# Nanobody edits against RimM

The target was the 16S rRNA processing protein RimM from Selenomonadaceae.

Target sequence: MDTVSLKMPVTIKAKLTEKLKAKLLKDLDEGIERAKLEVQQIDIQEKRVLQENEAADPTSQDMHRMNAIRQHFGEERQKRLDYCEQAAARKEETEKLVIGAEIVQGTLERQVEVHIGDDMRELMNVEVLVQDDKIIAIRG

Starting nanobody, numbered sequentially along the chain: QLQLVESGGGLVQAGGSMRLSCAASRNIGGYIMGWHRQAPGKQRELVAKIEDVDTDYADSVKGRFTISRDNTKNTVYLQMNSLKVEDTAVYYCAAYTYLFPYFYWGQGTQVTVSS

All structures, gains, losses and neutral effects described here were computed, not measured.

## Y to W at position 98

In the binder's CDR3, Y98 lay against target L24, E93, L97 and I103 and hydrogen-bonded to E93. The edit to W was predicted to be a neutral change, so the start remained the running best.

W98 gave up the hydrogen bond and target L24 but reached target T94 and V104, while binder Y102 left target Y83. The larger ring's new contacts may have offset these losses.

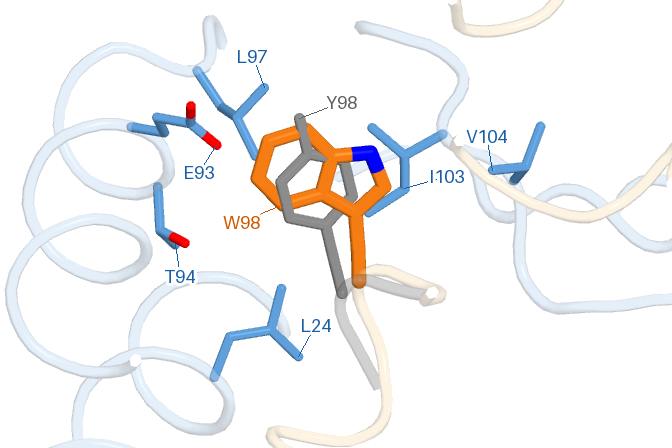
Y to W at position 98, with the old side chain gray, the new one orange and target residues, including E93, T94 and V104, blue. Each close-up shows one of several predicted models, with close polar atoms joined by dashes; some don't hold up in repeat predictions, and the text doesn't count them.

## G to N at position 30

The backbone of binder G30, in CDR1, hydrogen-bonded to target G106 and T107. With N here, predicted binding was severely impaired relative to the running best.

The mutant could not be placed reliably on the target. A backbone this close to a target strand may leave little room for a side chain.

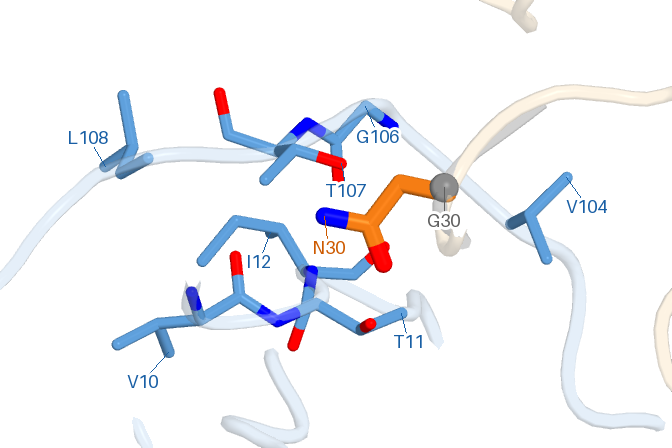
G to N at position 30, overlaid on the earlier pose beside target T11, G106 and T107.

## G to L at position 30

This edit put a hydrophobic side chain at the same binder position, beside target G106 and T107. The interface was expected to become far weaker than in the running best.

Again, no dependable binding arrangement emerged. With polar and hydrophobic replacements faring alike, glycine's small size or backbone freedom probably mattered.

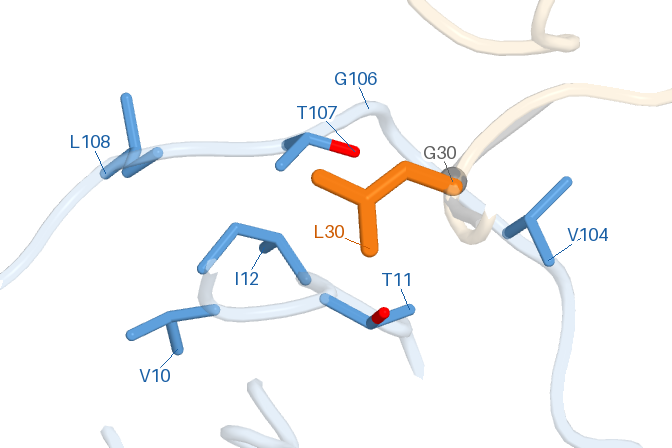
G to L at position 30, overlaid on the earlier pose near target I12, G106 and T107.

## P to L at position 101

Binder P101, in CDR3, rested against target Y83. For the edit to L, the model expected binding to fall far below that of the running best.

The mutant's placement was uncertain, so contacts offered no explanation. Proline restricts the backbone and may have held a loop shape that leucine could not.

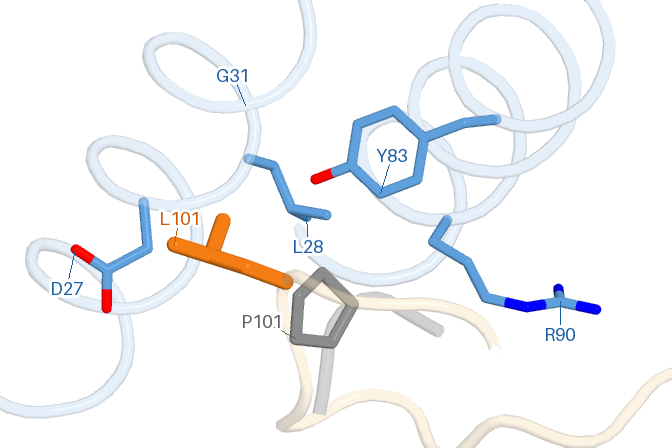
P to L at position 101, with target L28, Y83 and R90.

## Y to F at position 98

This edit kept the ring of binder Y98 but removed the hydroxyl that bonded to target E93. The prediction was a much worse binder than the running best.

No trustworthy complex was obtained. The missing hydrogen bond is an incomplete explanation, because W also lacked it and was tolerated. Perhaps this position needed either the hydroxyl or a larger ring to compensate.

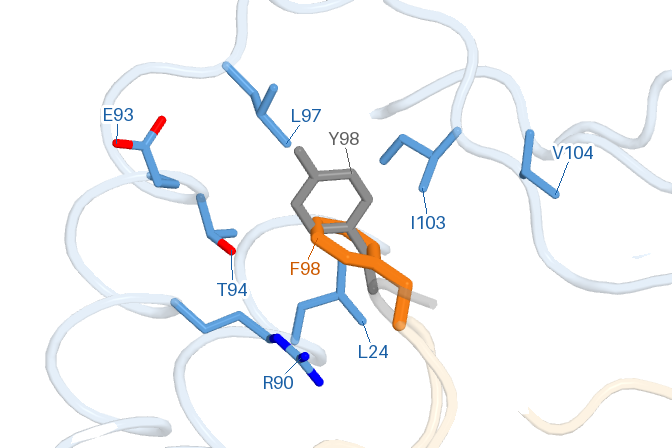
Y to F at position 98, with target L24, E93, L97 and I103.

## Y to W at position 102

Binder Y102, in CDR3, touched target Y83. Under the edit to W, computed binding was greatly impaired, and the start stayed the running best.

The mutant had no well-defined position on the target. The bulkier ring may have fitted poorly, though no contacts were available to confirm this.

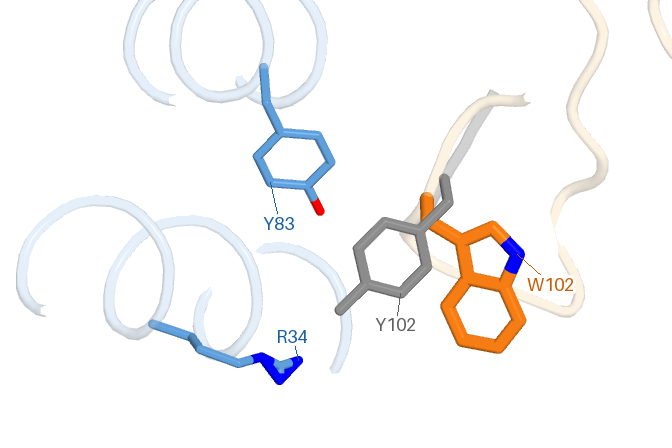
Y to W at position 102, with target R34 and Y83.

## F to D at position 103

Binder F103, in CDR3, leaned on target Q86. With D in its place, the interface was predicted to become stronger, and this mutant became the running best.

D103 formed a salt bridge with target R90, suggesting that a negative charge suited this helix better than an aromatic ring. Nearby, binder F100 traded its backbone hydrogen bond to R90 for contacts with target L28, Y83 and Q86, while binder Y102 lost Y83.

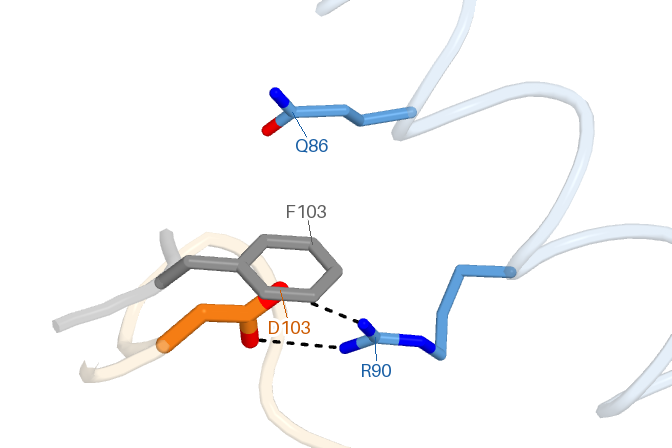
F to D at position 103, with target Q86 and R90.

## L to F at position 99

In the running best, binder L99 of CDR3 only grazed target L24 and Q105. For the edit to F, the model expected binding to hold, and L was kept.

F99 settled among target A14, L20, L24, I103 and Q105, and binder D52 and T72 gained contacts with target K13 and M124, respectively. However, binder N27 lost target P9, binder T97 lost Q105, and binder G30 lost its bond to target G106. The gains and losses plausibly cancelled.

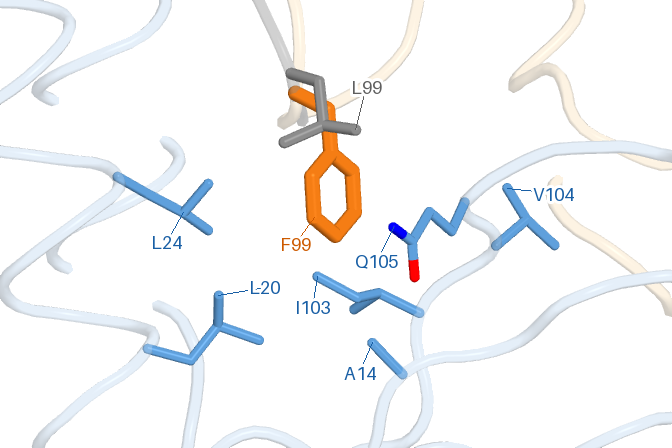
L to F at position 99, with target A14, L20, L24, I103 and Q105.

## E to N at position 51

Binder E51, in CDR2, touched target V104 and hydrogen-bonded to its backbone. The edit to N was computed to be roughly neutral, leaving the running best unchanged.

N51 bonded to target E93 instead, and the nanobody shifted. Binder G30 lost both target hydrogen bonds and binder N27 left target P9, while binder R26 engaged target P9, T107 and M124. One set of CDR1 contacts apparently substituted for another.

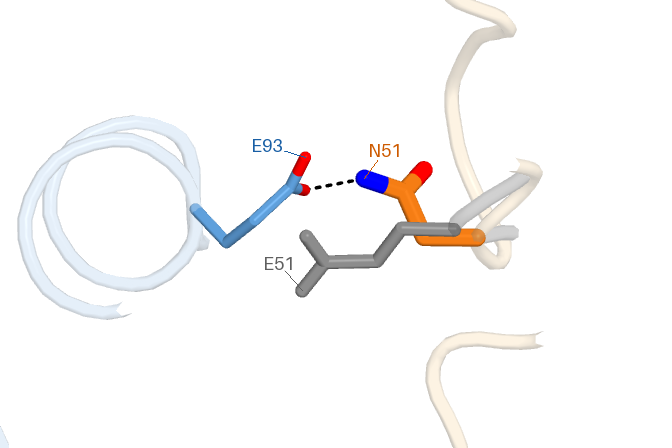
E to N at position 51 near target E93, with the old binder overlaid on the new pose.

## D to K at position 52

Binder D52, in CDR2, formed a salt bridge with target K13 but also sat near the negatively charged target E127. Under the edit to K, predicted binding was heavily impaired against the running best.

The model found no convincing placement. Reversing the charge probably turned attraction to K13 into repulsion, outweighing any benefit from E127.

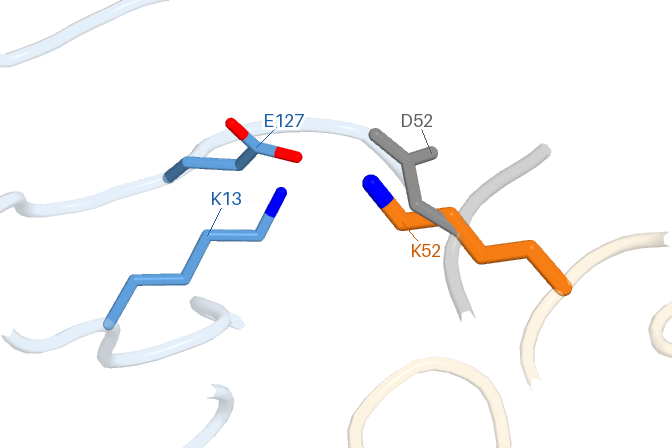
D to K at position 52, with target K13 and E127.

## F to M at position 100

Binder F100, in CDR3, contacted target L28, Y83, Q86, A87 and R90. With M here, the modelled interface became stronger, giving a new running best that carried M100 and D103.

M100 made no persistent contact with the target, and binder T97 lost its backbone hydrogen bond to target R90. The contacts did not explain the gain.

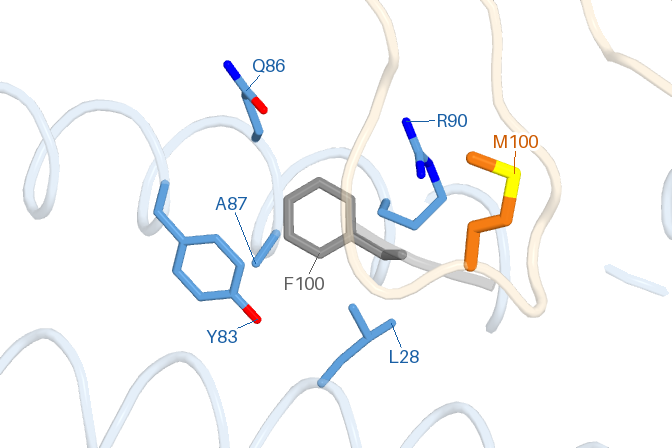
F to M at position 100, with target L28, Y83, Q86, A87 and R90.

## T to S at position 97

Binder T97, in CDR3, sat against target V104 and Q105. For the edit to S, the model expected binding to fall sharply from the running best.

S97 only brushed target R90 and V104, and binder Q43 lost a hydrogen bond to target E85. Threonine's extra methyl group may have filled space or steadied the loop.

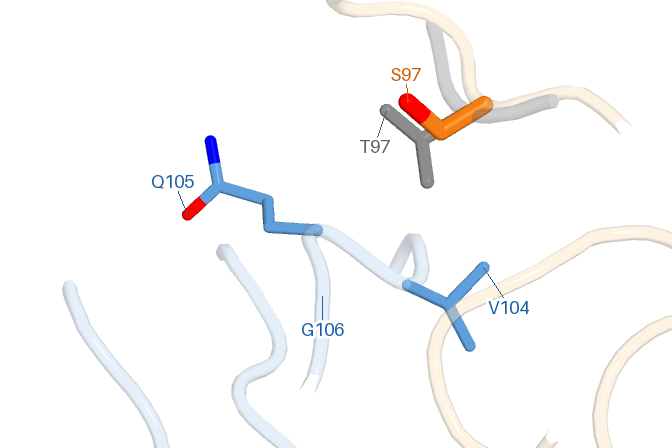
T to S at position 97, with target V104, Q105 and G106.

## L to F at position 99, alongside M100

Binder L99 now touched target I103 and Q105, and the edit to F was repeated. The prediction was a better binder, and F99 joined M100 and D103 in the running best.

The ring again reached the hydrophobic patch of target A14, L20, L24 and I103, along with Q105. Binder Y98 gained target T94, although binder G30 lost its bond to target G106 and binder T97 loosened from target V104 and Q105. Only position 100 distinguished this mutant from the earlier, neutral one, so flexible methionine may have helped the loop accommodate F99.

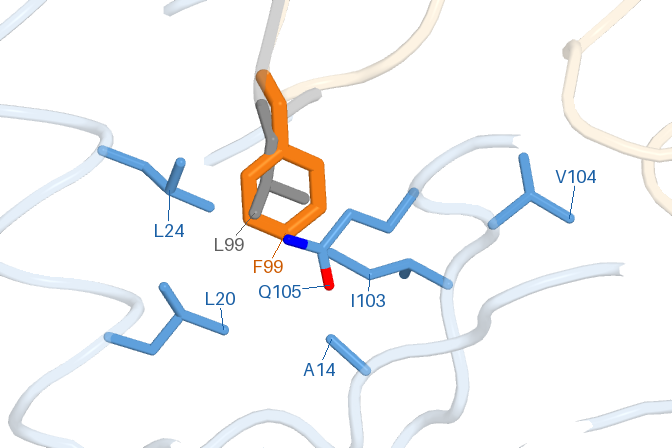
L to F at position 99, shown with target A14, L20, L24 and I103.

## T to P at position 97

Binder T97 now made only glancing contact with target R90, V104 and Q105. Under the edit to P, modelled binding was severely impaired, and the running best kept T.

The complex could not be modelled with confidence. Proline removes a backbone NH and may have distorted CDR3. Together with the serine result, this suggested that threonine supported the loop's shape.

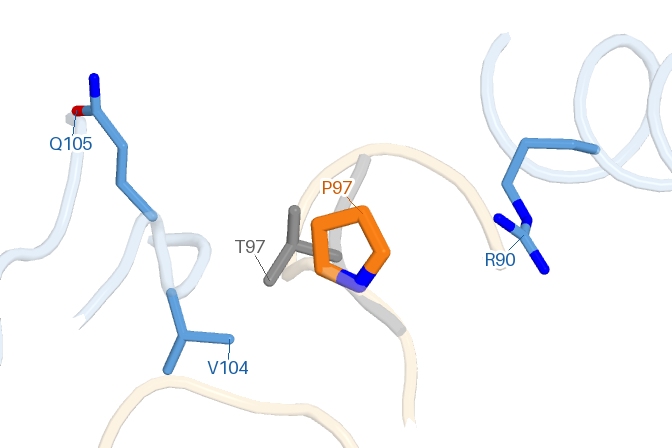
T to P at position 97, overlaid on the earlier pose beside target R90, V104 and Q105.

## F to R at position 99

Binder F99 nestled among target A14, L20, L24, I103 and Q105. Under the edit to R, the interface was expected to become much weaker than in the running best.

R99 hydrogen-bonded to Q105 but left the hydrophobic patch, and binder Y98 lost its contacts with target R90 and E93. Binder G30 and T97 regained backbone bonds to target G106 and R90, respectively. These probably could not compensate for a charged side chain at a nonpolar site.

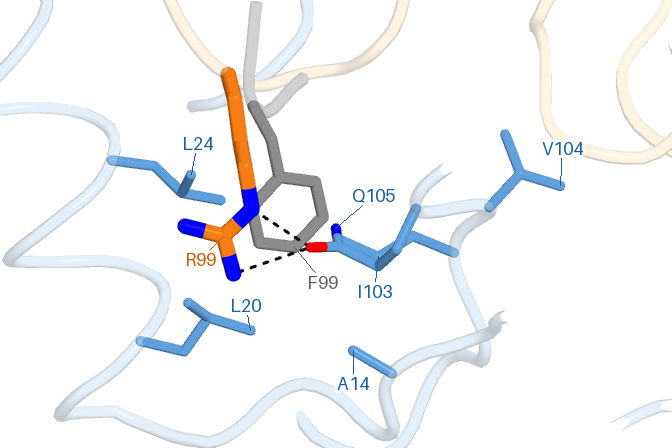
F to R at position 99, with target L20, L24, I103 and Q105.

## The final design and what the predictions favor

The best design overall combined F to D at position 103, F to M at position 100 and L to F at position 99. It was predicted to bind far better than the start, with a confidently modelled interface.

Final sequence: QLQLVESGGGLVQAGGSMRLSCAASRNIGGYIMGWHRQAPGKQRELVAKIEDVDTDYADSVKGRFTISRDNTKNTVYLQMNSLKVEDTAVYYCAAYTYFMPYDYWGQGTQVTVSS

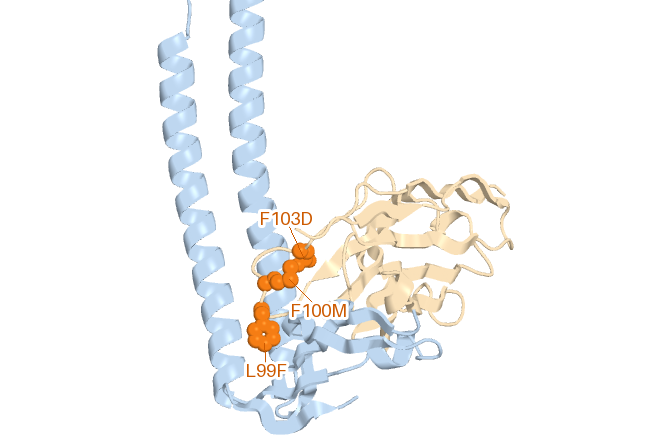
The final complex, with the target pale blue, the binder pale orange and side chains that differ from the start as orange spheres.

The predictions favor an interface carried mainly by the binder's CDR3. Position 103 suits an acidic side chain facing target R90. Position 99 suits phenylalanine against target A14, L20, L24 and I103, though its advantage appeared only with methionine at 100. Position 98 accepts tyrosine or tryptophan.

They also favor keeping binder D52 opposite target K13, along with G30, T97, P101 and Y102, which may preserve loop shape or fit. Binder position 51 tolerates E or N. Binder K49 and Y96 made polar contacts with target E93 but were never varied.

In the binder, the predictions argue against adding a side chain at 30, a positive charge at 52 or 99, S or P at 97, F at 98, L at 101 and W at 102.